The starting design is a 120-residue nanobody set against KdsD, a bacterial arabinose 5-phosphate isomerase, and most of its contacts come from CDR3. Every structure and binding outcome here is computed, and none is measured.

Target sequence: MVVSPKDTVYRALQLMAENNVGAVMITEGGRMLGIFTERDYCRKVILMGRSSLNTPIEEIMTRKMITVGPSQPLEECLELMTRYRIRHLPVQDGEKLIGLVSMRDVMTMMISIKEDRIQRLENYILGAEYQH

Starting nanobody: EVQLVESGGGLVQPGGSLRLSCTTSTSISDPYRTGWYRQAPGKQRELVASIISTGYTKYADSMKGRFTISRDNARNTVFLEMNNLTTEDTAVYYCNAQFVNDDGELEDYWGQGTQVTVSS

Here is the predicted structure of the unmutated complex.
Amino acid sequence: MVVSPKDTVYRALQLMAENNVGAVMITEGGRMLGIFTERDYCRKVILMGRSSLNTPIEEIMTRKMITVGPSQPLEECLELMTRYRIRHLPVQDGEKLIGLVSMRDVMTMMISIKEDRIQRLENYILGAEYQH
Amino acid sequence: EVQLVESGGGLVQPGGSLRLSCTTSTSISDPYRTGWYRQAPGKQRELVASIISTGYTKYADSMKGRFTISRDNARNTVFLEMNNLTTEDTAVYYCNAQFVNDDGELEDYWGQGTQVTVSS
């Protein structure tokens, strides 16, 4: 999910709620300018007494963050997230923003890969028995 | 407070070599990225080389093959080995470290700089 830098914090919160996600990216002309998370809302908006209705998101977004490439191994993404206590990584190919991956996304994909590996072993065992 | 301490600069003849060192004052949170920038008189500060916590390195195109970045994780020290130096390498070299703060944002810290002068 993306918003423009002039959108309000309230608009970003609406999108997060509607799409059941914990973050949005702020873009302009396809370039990533920053990220806004539920944690940012707590720490930078509500606890600071700012209005979500009146605050442009560019005033409180996180601008400099760790990013990953589209070929980044999932294990490395999880390592970065746990080591640096971040739950979202923008995915970029050069200057081009590809998307945003969450810790939940990474864990779900890693679980799916392990289940697929288990399934293949079961199929191999059954196939060997069949041949015999 | 994060402090960066640089050493190893000085005067060297063309074709010579130098090794720069940079040590961070804290080990509580390892920096995500460490590296070296340089600034020659009248020019903008430019990246020389960097290395991230996973070991991936990046070099400016003009330094590739002559300069090598490495680190000692146990001592929070990053090194720049500079070989085949020319007068165009004369600059102040700055150590840089990027840490991830509590908001997940990268914060840059800079050393005071060390002068490298390549002159016959």

Numbering runs sequentially along each chain, without an antibody scheme. The binder's Y32, T54 and V100 cover a hydrophobic patch formed by the target's I66, L80 and Y84, and the binder's S53 hydrogen-bonds to Y84. Binder L106 pairs backbone to backbone with target K64 and lies against K64, M65 and I66. The binder's D30, D103 and D108 form salt bridges with the target's R83, R43 and K64, respectively.

Each candidate adds mutations to the reference, the best design so far. Mutations are always in the binder.

Engineered into the starting design, T54→Q, D103→I and L106→F are predicted to loosen binding greatly. No reliable pose emerges, so the new contacts are unknown. Isoleucine cannot reproduce the salt bridge to target R43, and phenylalanine may fit poorly beside the target's K64–I66 stretch.

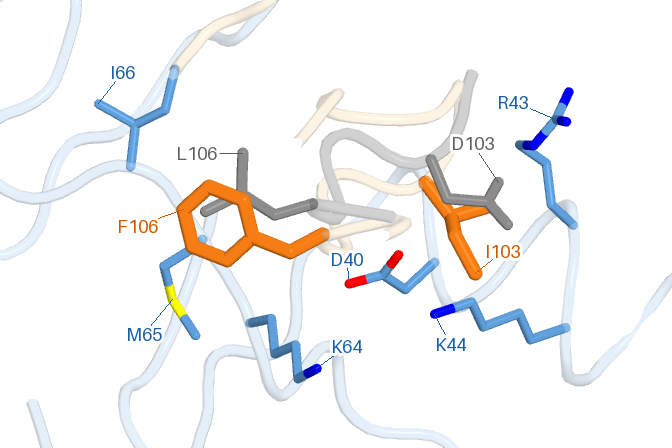
L106→F and D103→I overlaid on the earlier pose near target R43, K44 and K64–I66, with old side chains gray, new ones orange and target residues blue. Throughout, dashed lines are the polar contacts of just the one model drawn; the text counts only contacts that most of the models share.

Relative to the reference, S29→P with G104→R is predicted to bind better. Position 29 makes no lasting contact in either form. Where glycine only grazed the target, R104 rests against its R39 and R85 and hydrogen-bonds to the R85 backbone. This may outweigh the like charge of R39, though the proline could also contribute. The candidate becomes the reference.

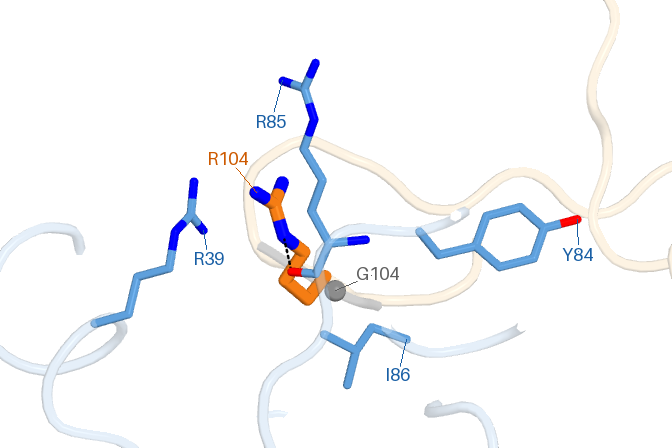
G104→R beside target R39, Y84, R85 and I86.

The computed affinity of the D30→N, Q98→E candidate is about unchanged. Position 30 gives up its salt bridge to target R83, while position 98 gains one to target K64. The two may cancel, or neither may matter much. The reference stays.

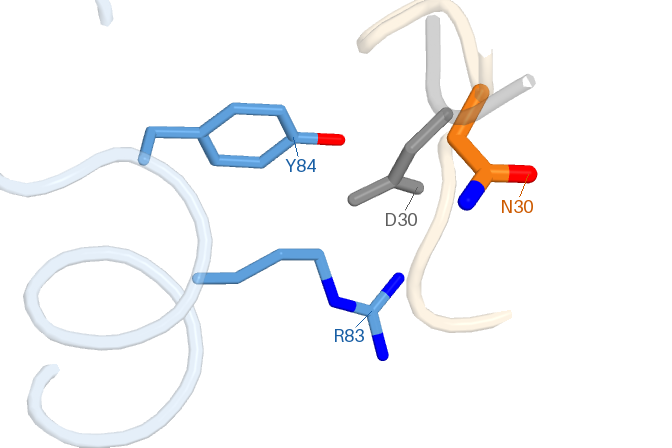
D30→N near target R83 and Y84.

Introducing S53→T, D103→Y and L106→Y weakens predicted binding. T53 loses the serine's hydrogen bonds to target R83 and Y84. Y103 touches target R43 but cannot form a salt bridge, and Y106 keeps the backbone pairing while losing target I66. Any of these losses could be responsible.

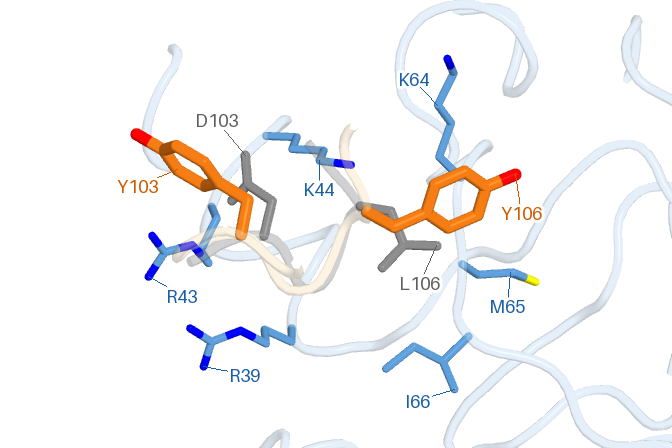
L106→Y and D103→Y with target R43, K44 and K64–I66.

Compared with the reference, Y32→K, E105→Q and L106→F are expected to bind far worse. The model finds no dependable placement. Plausibly, lysine suits the hydrophobic patch poorly, and glutamine removes a favorable charge beside target K64.

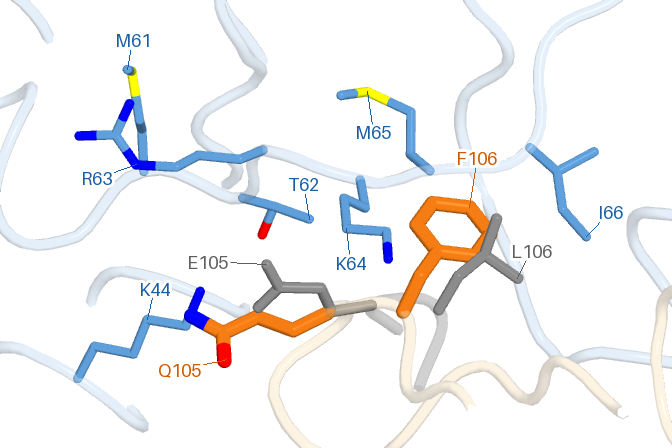
L106→F and E105→Q overlaid on the earlier pose along target T62–I66.

Predicted affinity increases for the D30→N, Y56→R, Q98→E candidate. Y56 had no lasting contact, whereas R56 reaches the target's Q72 and E76 and forms a salt bridge with E76. The other two mutations were neutral together, so the gain points to the arginine. All three enter the new reference.

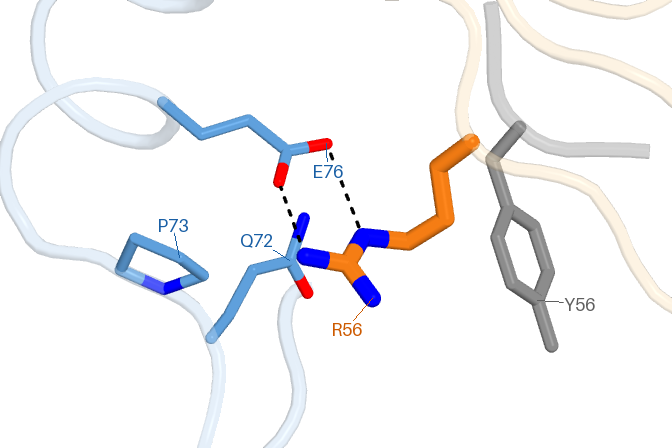
Y56→R beside target Q72, P73 and E76.

Built into this reference, R56→G, R104→S and L106→F sharply loosen modelled binding. The pose is unresolved, but glycine cannot pair with target E76, and serine is probably too short to reach the target backbone as R104 does.

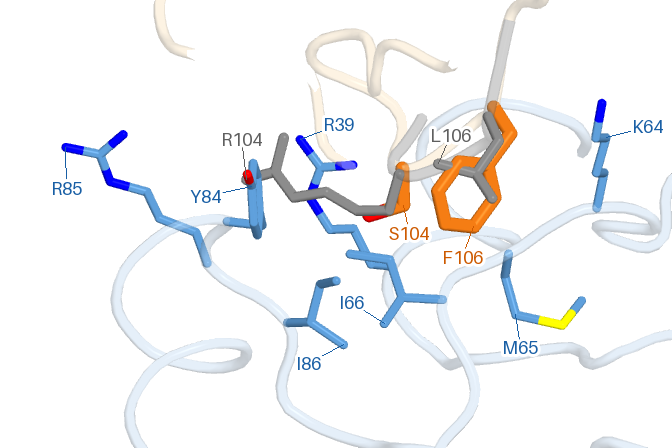
R104→S and L106→F overlaid on the earlier pose near target R39, K64–I66 and Y84–I86.

Against the reference, Y32→R, R56→V and V100→K are predicted to bind much worse. No convincing complex forms. The mutations put positive charges where the binder covered target I66 and Y84, probably at a cost in desolvation, and remove the partner of target E76.

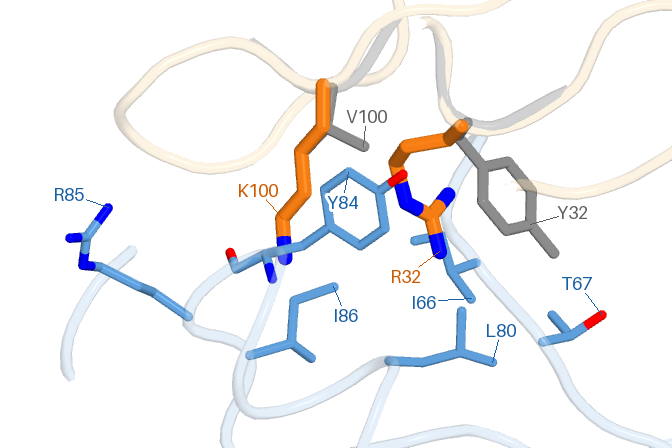
Y32→R and V100→K overlaid on the earlier pose near target I66, L80 and Y84.

The N30→Y, D102→Y, D103→S candidate's computed affinity decreases. Position 30 still only brushes target Y84. Y102 loses the backbone hydrogen bond to target R39, and S103 the salt bridge to target R43. A new bridge from binder E105 to target K44 apparently does not compensate on this basic surface.

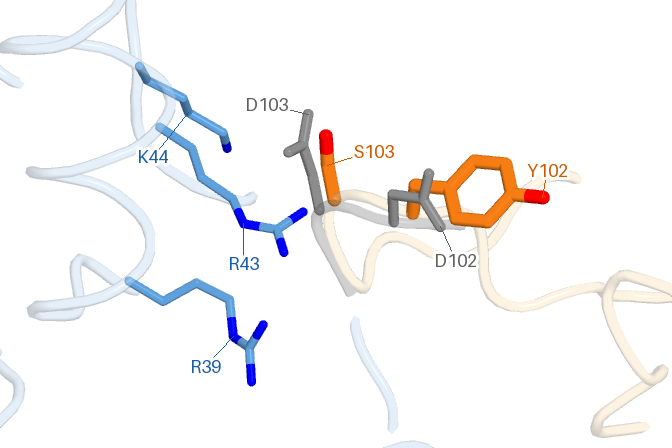
D103→S and D102→Y near target R39, R43 and K44.

Adding S53→Q, R104→Y and L106→I greatly weakens predicted binding. Without a trustworthy pose, the cause is uncertain. S53 and R104 both hydrogen-bonded to the target's R83–R85 segment, and their replacements may lack the right geometry.

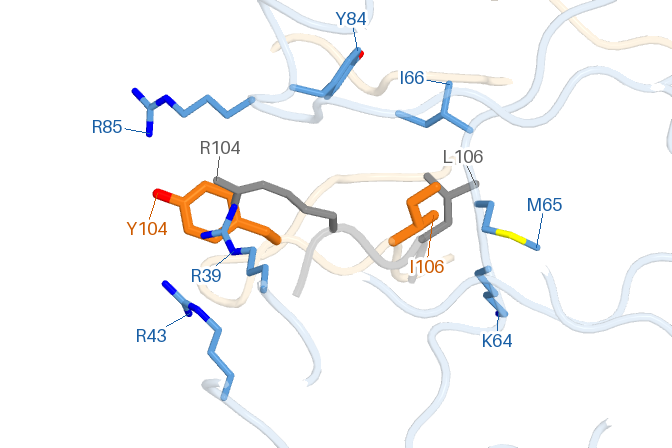
R104→Y and L106→I near target R39, K64–I66, Y84 and R85.

Relative to the reference, Y32→L with R104→Q is expected to bind far worse. L32 keeps target I66 and Y84 but no longer reaches L80. Q104 retains the hydrogen bond to the target's R85 backbone and loses the one to Y84. The salt bridge from binder D108 to target K64 also disappears. Hydrophobicity alone may not suffice at position 32.

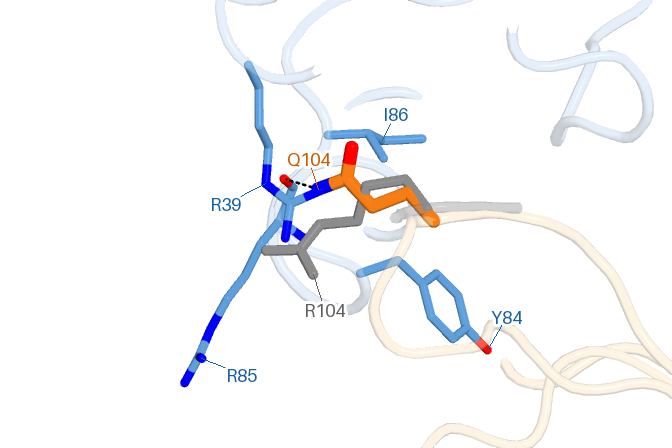
R104→Q beside target R39 and Y84–I86.

Modelled affinity falls steeply for the Y32→M, R56→Q, D103→Y candidate. Its placement is unreliable, but it gives up the aromatic ring over the hydrophobic patch and the charges that paired with target E76 and R43.

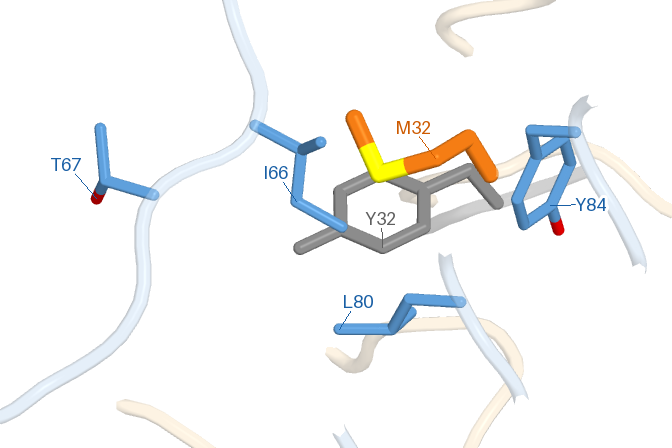
Y32→M near target I66, L80 and Y84.

Engineered into the reference, R56→Y and R104→L are predicted to loosen binding greatly. Y56 only skims target E76. L104 lies against target R39 and I86, but its side chain cannot hydrogen-bond to the backbone of Y84 or R85. Filling the space seems a poor substitute for these polar interactions.

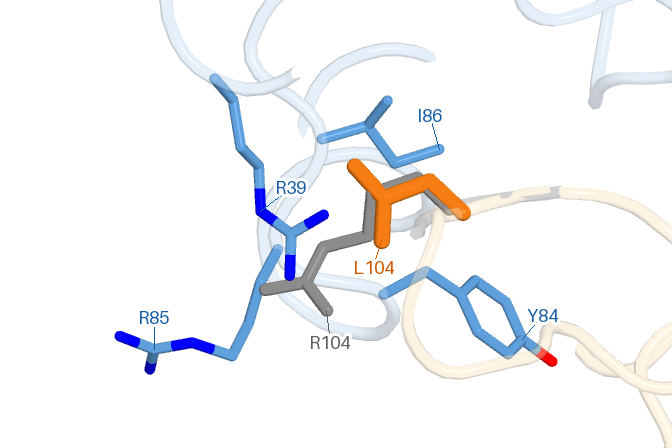
R104→L beside target R39 and Y84–I86.

Compared with the reference, I52→L, R56→Y and R104→G are predicted to bind much worse. Positions 52 and 56 lose touch with the target, G104 makes only glancing contact, and binder S53 lets go of target R83. Reverting both arginines probably explains much of the drop.

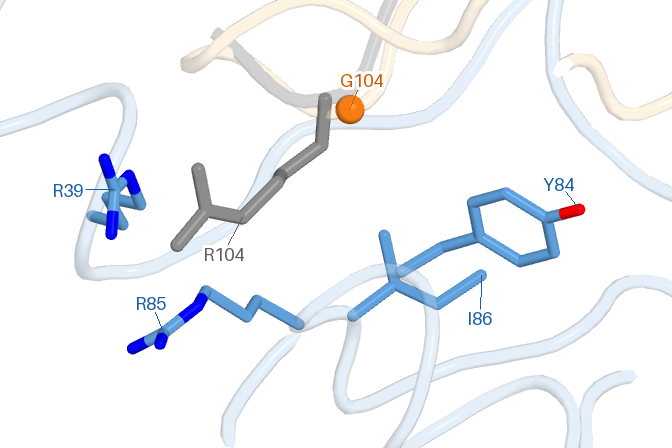
R104→G near target R39 and Y84–I86.

The Y32→V, R56→N, V100→Y candidate's predicted affinity decreases sharply. Y100 extends to target M65 and I86 and hydrogen-bonds to the I66 backbone. However, V32 loses target L80, N56 loses the bridge to target E76, and binder S53 leaves target R83. Any benefit from Y100 appears outweighed.

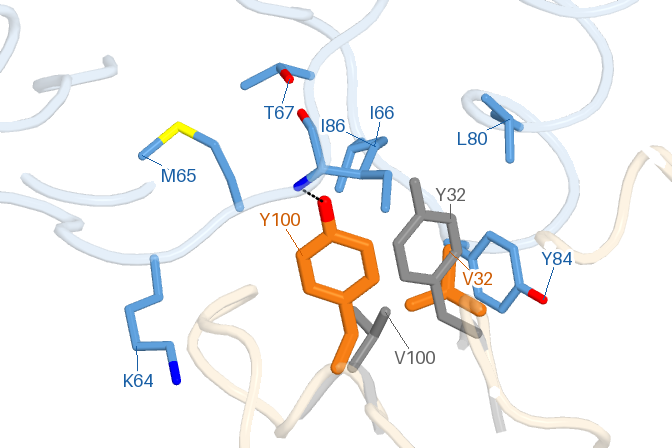
V100→Y and Y32→V among target M65, I66, L80, Y84 and I86.

Introducing R104→L, E105→L and L106→F severely loosens computed binding. No credible pose is found. This hydrophobic run removes the arginine's hydrogen-bond donors and the acid beside target K64, which may suit the polar surroundings poorly.

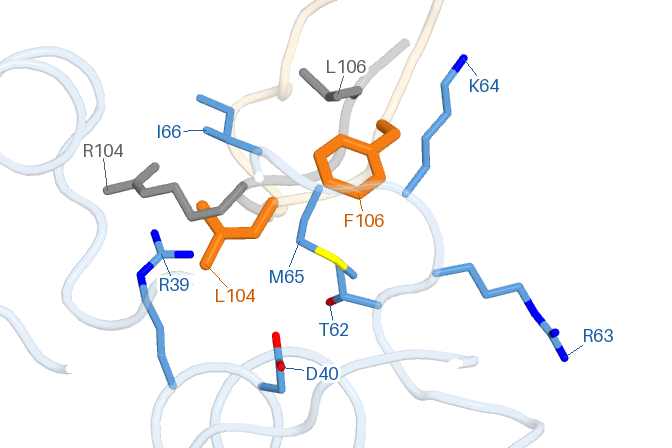
R104→L and L106→F overlaid on the earlier pose near target R39 and T62–I66.

Against the reference, D103→L, E105→T and L106→Y are expected to bind far worse. The arrangement is again uncertain. CDR3 loses acids that faced the target's R43, K44 and K64, and the ring at 106 may fit less well than leucine.

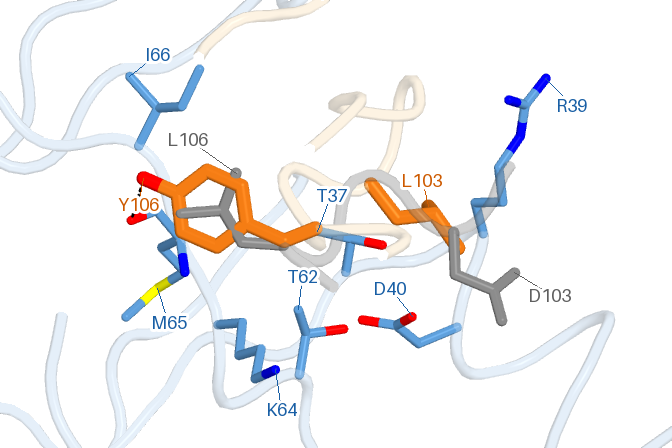
L106→Y and D103→L near target R39, D40 and K64–I66.

Predicted affinity increases for the I28→K, P31→L, E107→V candidate. Positions 28 and 107 make no lasting contact before or after. P31 only brushed target Y84, whereas L31 hydrogen-bonds to it through the binder's backbone. Replacing proline frees a backbone NH and may let CDR1 settle differently, though the mutation is not tested alone. All three are kept.

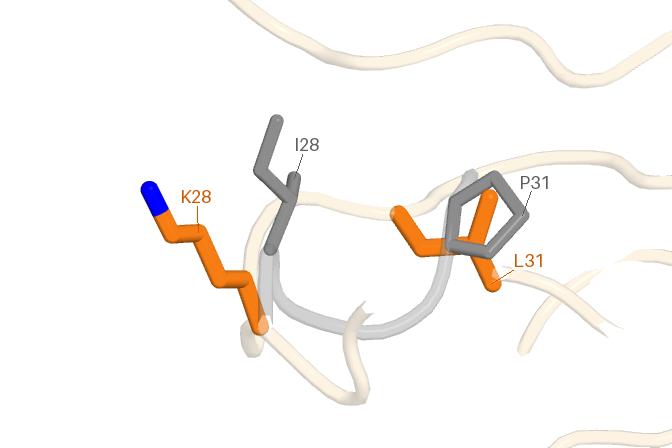
P31→L and I28→K, with no target residue close enough to be drawn.

This candidate is the best overall, with a confidently modelled interface and far better predicted binding than the start. It carries I28→K, S29→P, D30→N, P31→L, Y56→R, Q98→E, G104→R and E107→V.

Final nanobody: EVQLVESGGGLVQPGGSLRLSCTTSTSKPNLYRTGWYRQAPGKQRELVASIISTGRTKYADSMKGRFTISRDNARNTVFLEMNNLTTEDTAVYYCNAEFVNDDRELVDYWGQGTQVTVSS

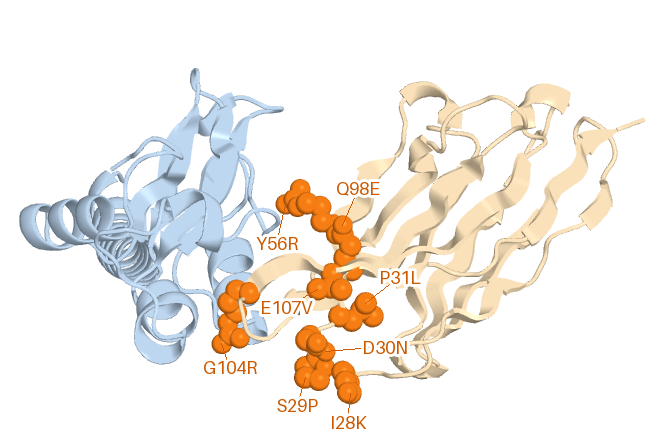
The final complex, with the target pale blue, the binder pale orange and side chains that differ from the start as orange spheres.

For this target, the predictions favor a hydrophobic center ringed by matched polar contacts. At the center, binder Y32 spans the target's I66, L80 and Y84, supported by an uncharged V100. Binder L106 fits along target K64–I66, while the small hydroxyl side chain of S53 and the backbone of L31 hydrogen-bond to target Y84.

Around that center, the best-supported gain is arginine at binder position 56, opposite target E76. Arginine is also favored at 104, where it reaches the target's Y84 and R85 backbone despite nearby R39. Acids at binder 103, 105 and 108 suit the target's R43, K44 and K64, whereas the acid at 30 appears dispensable.

The predictions disfavor charged or nonaromatic residues at binder position 32, aromatic rings at 106, and loss of the acid at 103 or either arginine. These changes always came with others, so their individual costs remain inferences.